# Mutating a helical minibinder against a Pseudomonas DUF6124 protein

The target, a DUF6124 family protein from Pseudomonas: MIKIVPDPPASTSTLAVTLEKPFGTVDSNGLPMFTVRAGIPADDALAHATLLIECAEATAWDVVDNLHLNDKSLVLGLIQQLESAQALIAAVMDQPSPR

The starting design, a 79-residue minibinder: YMRRDEREEILERLEDAVNKLEENVERILSELAKGNGDIKIKIITIEISAEAAAFIVINVAQALLEEEEEEEEEEEEEG

This is the structural model for those sequences.
Amino acid sequence: MIKIVPDPPASTSTLAVTLEKPFGTVDSNGLPMFTVRAGIPADDALAHATLLIECAEATAWDVVDNLHLNDKSLVLGLIQQLESAQALIAAVMDQPSPR
Amino acid sequence: YMRRDEREEILERLEDAVNKLEENVERILSELAKGNGDIKIKIITIEISAEAAAFIVINVAQALLEEEEEEEEEEEEEG
Repeated sequence: MIKIVPDPPASTSTLAVTLEKPFGTVDSNGLPMFTVRAGIPADDALAHATLLIECAEATAWDVVDNLHLNDKSLVLGLIQQLESAQALIAAVMDQPSPR
Repeated sequence: YMRRDEREEILERLEDAVNKLEENVERILSELAKGNGDIKIKIITIEISAEAAAFIVINVAQALLEEEEEEEEEEEEEG
């Protein structure tokens, strides 16, 4: 009788890569103007998404600095939404914490 | 590892967050005083960047879900 011990957690990289997915405003041919290329490693794609959110938040803070007090709260709400999206991205990236 | 039901929940929360962001951007643009063209452009840029990020994350999460479905289909075909 052979007793098989469960494998240790796989350290092999997943084959998770992006799928081709068009998005954005359609052109005159009815095709969205942008796409996520297929085959981008998931970690690279998620890192870029994080960068986009960080840049959006920096821009939002610049907008707040140029608004009158009465309008600032509108954009502060966007900043909170961006921070929430960043937390969701981090949840998808849930990786062992040896970094 | 993220479980399948956790990924589906995150996808729903991301889609909801995008819808709320779009609504807030429309409200902000309608409420800003005239003469704030540079600010309005920055607000639109924020929306575009956040939507692109959300589409990227949704794409990755869906790719992971489809990989799991392919494994289930192979078992059904052989069963």

The site is a largely hydrophobic helical surface with an adjoining stretch of loop and strand. The binder's first helix lies along target Leu74, Leu78, Gln81 and Leu88. Its second runs from target Val63 past Ala56, Ala49 and Leu46 to Leu19 and Phe23, with a salt bridge between binder Lys42 and target Asp62.

Every structure and outcome here comes from a prediction model, and no binding has been measured. Each variant is built on the incumbent, the best design so far, and compared with it. Mutations always refer to the binder.

## 1. Leu21Ile

Leu21Ile is predicted to improve binding and becomes the incumbent. In the first helix, leucine rests against target Leu78; isoleucine keeps that contact and also reaches target Gln81 and Leu82. Binder Leu14 picks up target Ala85 as well. The two side chains are equally large, so the gain probably comes from shape, with the branch nearer the backbone fitting this patch better.

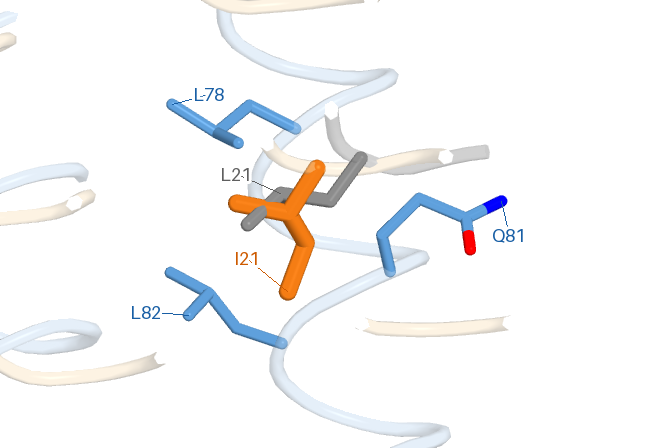
Leu21Ile beside target Leu78, Gln81 and Leu82, with the old side chain gray, the new one orange and target residues blue. Only one of the repeated predictions is pictured each time, with dashes for its possible hydrogen bonds; the text follows the consensus of the predictions, so the two can differ.

## 2. Ser49Asn

Ser49Asn leaves predicted affinity about the same and is not kept. The serine, in the second helix, only grazes target Leu52 and Ala56, whereas asparagine settles against Leu52. A polar amide presumably has little to gain from a leucine.

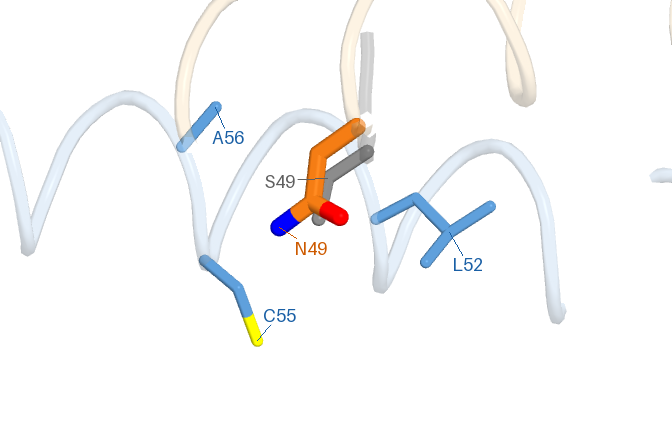
Ser49Asn with target Leu52, Cys55 and Ala56.

## 3. Val60Ala

With Val60Ala, predicted affinity falls sharply, and the mutation is discarded. Valine sits against target Ala42 and Leu46, and with alanine the model cannot place the binder reliably. For so small a deletion to do so much, the valine likely fills a hydrophobic hollow that anchors the second helix.

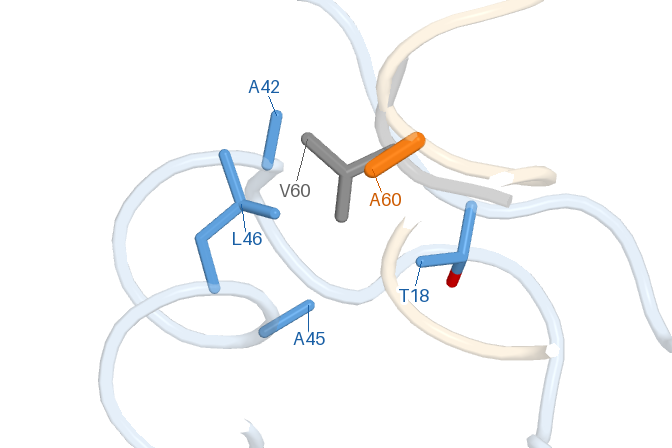
Val60Ala with target Thr18, Ala42, Ala45 and Leu46.

## 4. Glu67Gln

Glu67Gln ranks about level with the incumbent, which stays. Glutamate skims the target loop from Thr14 to Ala16; glutamine lies against Ala16 and hydrogen bonds to its backbone. Elsewhere, binder Leu32 gains target Leu74, but binder Ile39 loses target Asn66 and Leu67, and binder Val57 loses target Val92. These gains and losses may cancel.

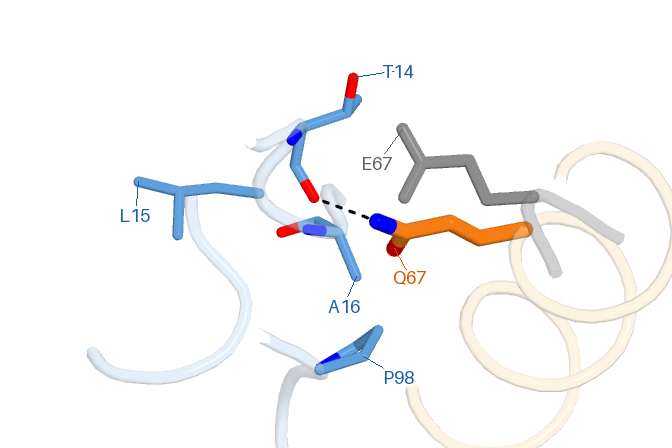
Glu67Gln with target Thr14, Leu15, Ala16 and Pro98.

## 5. Lys42Arg/Ala53Val/Glu67Met

Lys42Arg/Ala53Val/Glu67Met is predicted to bind more weakly and is dropped. Arginine preserves the salt bridge to target Asp62, and methionine meets target Ala16. Valine keeps the alanine's contacts with target Ala49 and Leu52 and adds Ile53 and Ile89, while binder Val57 loses target Val92. Extra bulk at position 53 could be wedging the helices apart, though the three mutations cannot be separated.

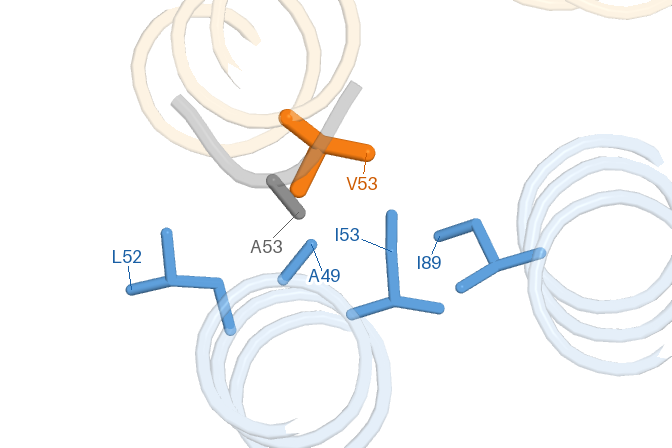
Ala53Val with target Ala49, Leu52, Ile53 and Ile89.

## 6. Leu14Phe/Ile46Glu/Glu67Gln

Leu14Phe/Ile46Glu/Glu67Gln ranks far worse and is rejected. No dependable complex emerges, so only the old contacts can guide us. Binder Leu14 lies against target Ala85, Leu88 and Ile89, and binder Ile46 among target Ala56, Thr59, Ala60 and Leu82. Glu67Gln is neutral alone, so suspicion falls on burying a carboxylate at 46, crowding in a ring at 14, or both.

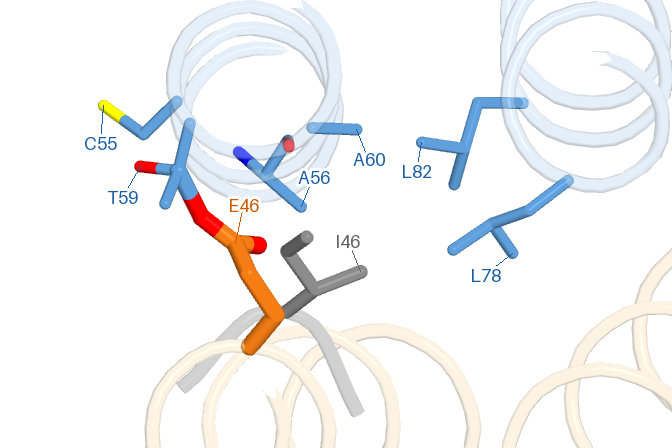
Ile46Glu with target Cys55, Ala56, Thr59, Ala60, Leu78 and Leu82.

## 7. Arg13Ala/Ser49Asn/Phe55Tyr

Predicted affinity holds steady with Arg13Ala/Ser49Asn/Phe55Tyr, so the incumbent remains. Alanine touches target Leu88 as arginine does, tyrosine takes over the phenylalanine's contact with target Phe23, and asparagine again meets target Leu52. Binder Ile39 loses target Asn66. The long arginine side chain appears dispensable, and the added hydroxyl tolerated.

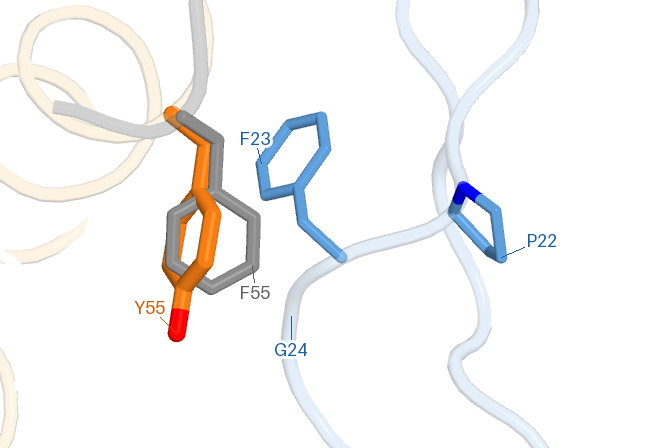
Phe55Tyr with target Pro22, Phe23 and Gly24.

## 8. Arg13Ala/Phe55Tyr/Asn59Ala

For Arg13Ala/Phe55Tyr/Asn59Ala, predicted affinity increases, and all three mutations are carried forward. Asn59 contacts target Thr18, Leu19, Lys21 and Val36 and hydrogen bonds to the Leu19 backbone. Alanine keeps Thr18 and Val36, and the bond to Leu19 now runs backbone to backbone. Binder Tyr55 adds target Lys21, and Ala13 stays on target Leu88.

Nearby, binder Ile56 reaches target Val36, and binder Glu51 gains target Phe23 and a hydrogen bond to the Gly24 backbone. Against that, binder Leu14 loses target Ala85 and Ile89, and binder Gln62 loses its hydrogen bond to target Lys21. Comparison with variant 7 suggests that a smaller residue at 59 lets the target loop settle closer, but Asn59Ala is never tested alone.

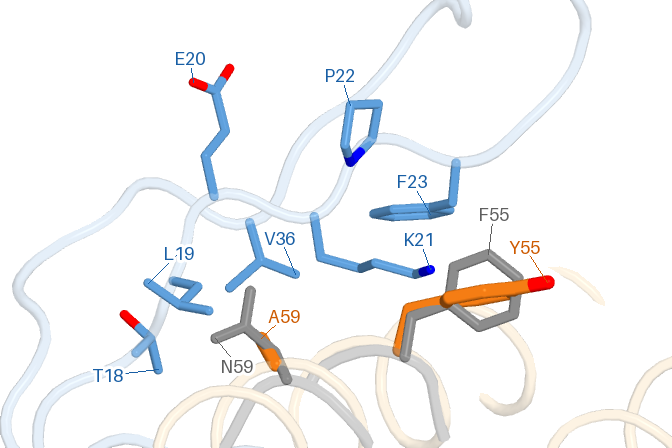
Asn59Ala and Phe55Tyr with target Thr18, Leu19, Lys21, Phe23 and Val36.

## 9. Asp5Glu

Asp5Glu has no appreciable effect on predicted binding and is left behind. Neither acid makes a lasting contact with the target from the start of the first helix, and the charge is unchanged, so there is little reason for a difference.

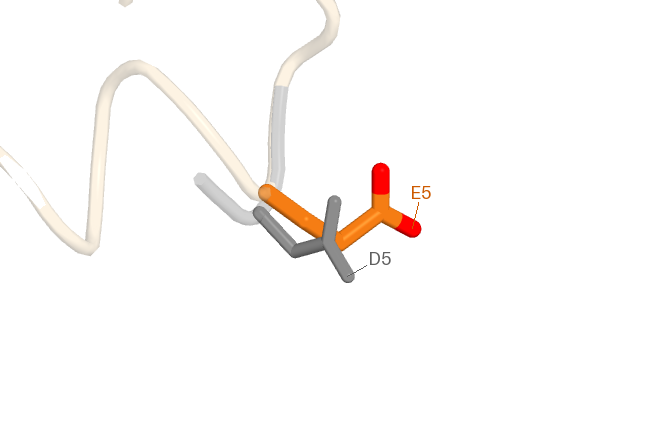
Asp5Glu, with no target residue close enough to be drawn.

## 10. Ala63Ser

Ala63Ser is predicted to bind about as tightly as the incumbent and is not adopted. Serine retains the contact with target Leu19 and adds a hydrogen bond to the backbone of target Val17, while binder Asn24 bonds to target Gln81. The serine's new bond may only repay the cost of taking its hydroxyl out of water.

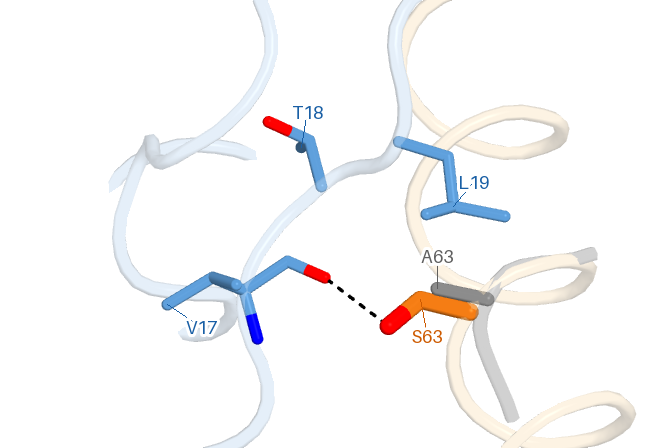
Ala63Ser with target Val17, Thr18 and Leu19.

## 11. Tyr1Ser

Tyr1Ser ranks better and takes over as incumbent. The terminal tyrosine only brushes target Asp94, serine has no stable partner, and binder Glu51 loses its hydrogen bond to target Gly24. The contacts do not explain this gain.

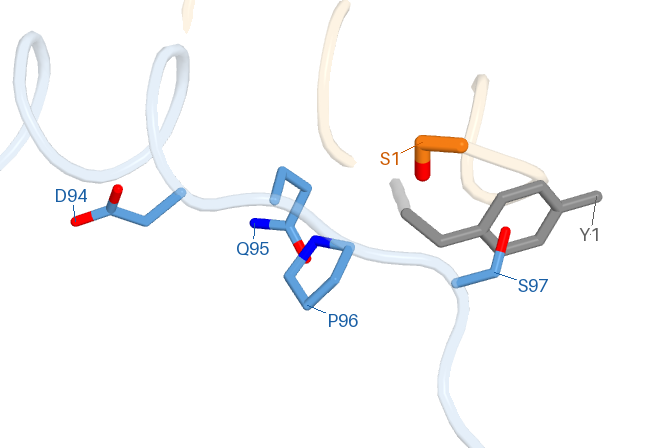
Tyr1Ser with target Asp94, Gln95, Pro96 and Ser97.

## 12. Arg3Tyr

Predicted affinity is essentially unchanged by Arg3Tyr, which is set aside. Arginine makes no persistent contact, while tyrosine rests on target Pro96. Aromatic rings often pair well with proline, but this one is in the target's tail, which may be too mobile to offer much grip.

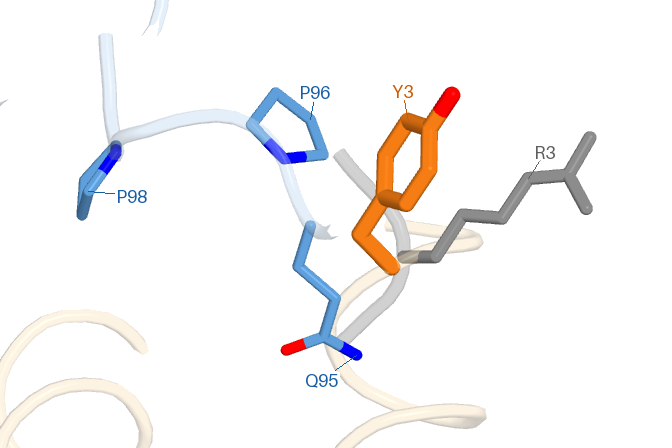
Arg3Tyr with target Gln95, Pro96 and Pro98.

## 13. Arg3His/Lys20Phe/Ile43Arg

Arg3His/Lys20Phe/Ile43Arg is predicted to impair binding severely and goes no further. The model finds no trustworthy arrangement for the complex. In the incumbent, Arg3 is clear of the target, Lys20 just reaches target Gln81, and Ile43 lies against target Val63. Replacing that hydrophobic contact with a long, charged side chain is a plausible cause, although the other mutations may contribute.

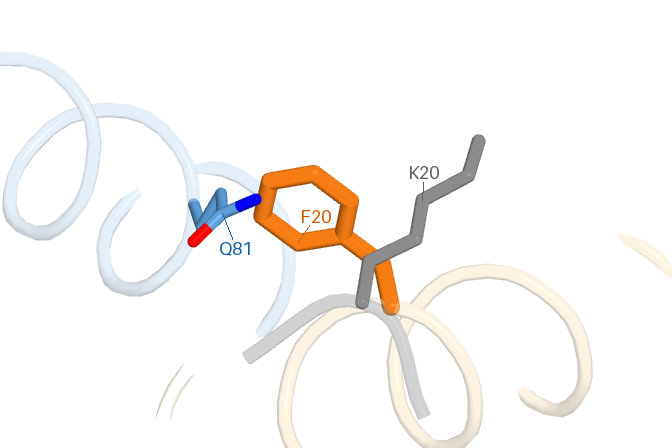
Lys20Phe beside target Gln81, with the variant laid onto the earlier design's pose.

## 14. Arg3Ser/Ala13Arg/Asn24Ser

Arg3Ser/Ala13Arg/Asn24Ser ranks much the same, and the incumbent stands. Position 3 stays away from the target, and the restored Arg13 contacts target Leu88 just as alanine does. Serine at 24 gives up the asparagine's hydrogen bond to target Gln81 and touches target Leu78 instead, which suggests that this bond is not essential.

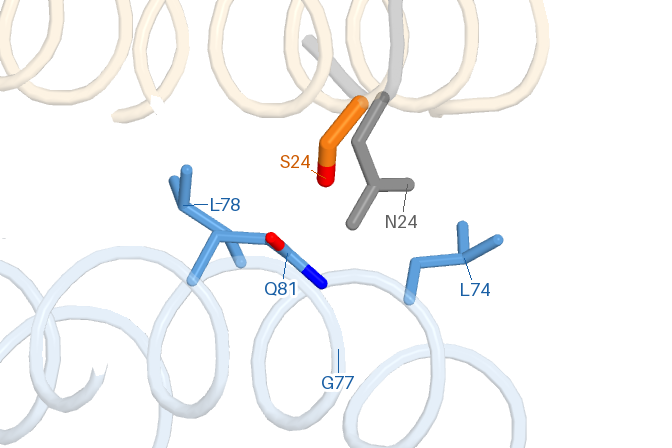
Asn24Ser with target Leu74, Gly77, Leu78 and Gln81.

## 15. Ala53Val/Val57Leu/Val60Gln

Predicted affinity decreases steeply with Ala53Val/Val57Leu/Val60Gln, and none of the three is kept. All enlarge one face of the second helix. Val53 trades target Leu52 for Ile53. Val57 contacts target Leu46, Ile89 and Val92, but leucine there hardly reaches even Leu46. Gln60 keeps target Ala42 and loses Leu46. Although binder Ile21 gains target Leu82, the pattern suggests an overfilled groove, with a polar amide where valine fits well.

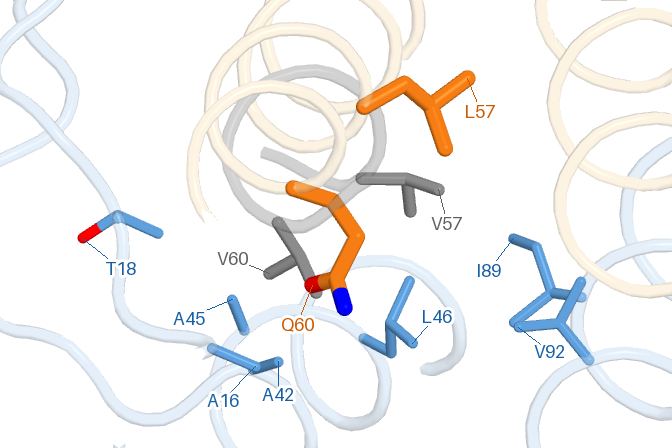
Val60Gln and Val57Leu with target Ala42, Ala45, Leu46, Ile89 and Val92.

## 16. Lys20Glu/Val57Ala/Glu67Gln

Lys20Glu/Val57Ala/Glu67Gln is predicted to bind more tightly and becomes the incumbent. Where lysine only grazes target Gln81, Glu20 makes a backbone hydrogen bond with it. Ala57 keeps target Ile89 but releases Leu46 and Val92, and binder Val60 now reaches that Val92. Gln67 touches target Ala16 only lightly, and binder Ile10 loses target Leu88 and Val92.

A smaller residue at 57 may let the helix seat more snugly, which would fit the result with leucine. The change at 20 could equally matter, however, so the gain belongs to the set.

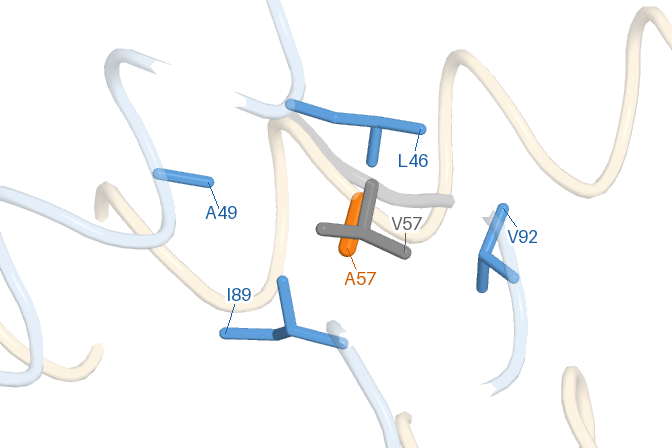
Val57Ala with target Leu46, Ala49, Ile89 and Val92.

## 17. Arg4Leu/Glu31Ser/Glu74Arg

Arg4Leu/Glu31Ser/Glu74Arg neither raises nor lowers predicted affinity appreciably and is not retained. Binder positions 4 and 74 have no regular partner before or after. Ser31 exchanges the glutamate's contact with target Leu74 for a hydrogen bond to target Asp71. Binder Leu32 also loses target Leu74, while binder Ile46 and Leu64 gain target Leu78 and Met93, respectively. It looks like an even trade.

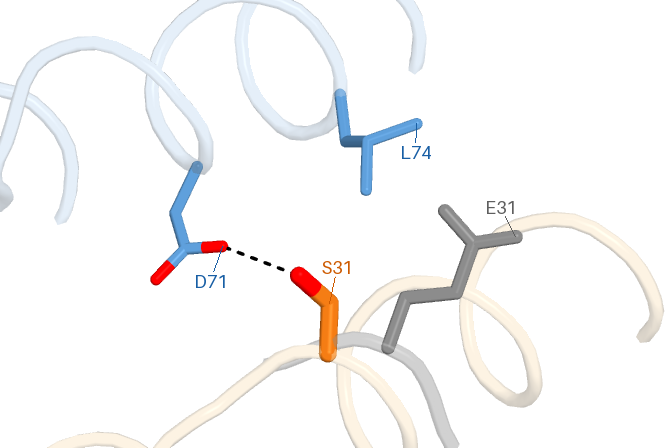
Glu31Ser with target Asp71 and Leu74.

## 18. Glu6Asp/Ile39Leu/Glu51Asn

With Glu6Asp/Ile39Leu/Glu51Asn the ranking hardly moves, and the incumbent is unchanged. Neither acid at 6 engages the target. Leu39 keeps the isoleucine's contacts with target Asn66 and Leu67 and adds Val63, while Asn51 loses the glutamate's contact with target Phe23. Either these changes offset each other or both matter little.

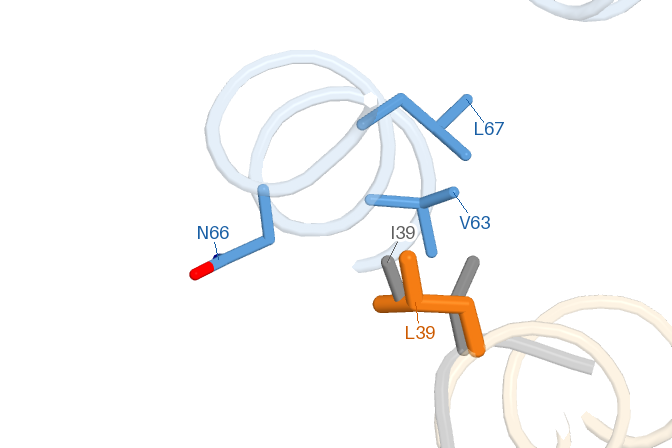
Ile39Leu with target Val63, Asn66 and Leu67.

## What the target wants

The best design is variant 16, which carries Tyr1Ser/Arg13Ala/Lys20Glu/Leu21Ile/Phe55Tyr/Val57Ala/Asn59Ala/Glu67Gln. It ranks far better than the start, and its interface is modelled with confidence.

Its sequence: SMRRDEREEILEALEDAVNEIEENVERILSELAKGNGDIKIKIITIEISAEAAAYIAIAVAQALLEQEEEEEEEEEEEG

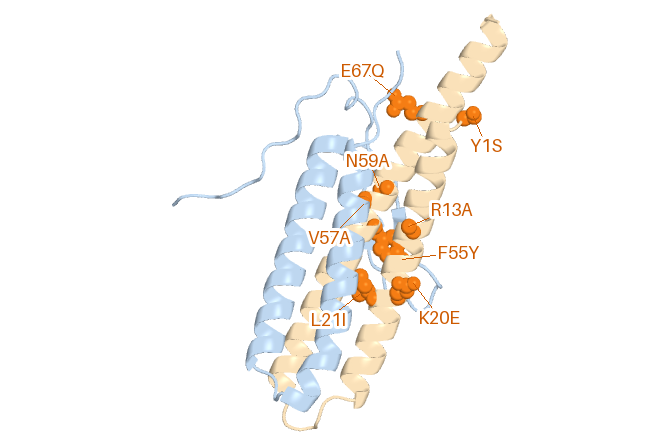
The final complex, with the target pale blue, the binder pale orange and side chains that differ from the start as orange spheres.

The predictions favor a hydrophobic interface with closely matched side-chain sizes. The clearest cases are valine at binder position 60, against target Ala42, Leu46 and Val92, and isoleucine at 21, against target Leu78 and Gln81. Binder Leu14, Val25, Ile28, Ile43 and Ile46 continue this surface, and the salt bridge from binder Lys42 to target Asp62 persists beside it.

On evidence from combined mutations, the predictions also favor alanine at binder positions 53 and 57, facing target Ala49 and Ile89, and at 59, beside the backbone of target Leu19. An aromatic residue at binder position 55 keeps the contact with target Phe23.

The changes to avoid are shrinking Val60 and, less certainly, making it polar, enlarging 14, 53 or 57, or putting charge at 43 or 46. Binder positions 3 to 6 and 13 appear permissive, and added hydrogen bonds at the rim, from 31, 63 or 67, bring no clear predicted gain.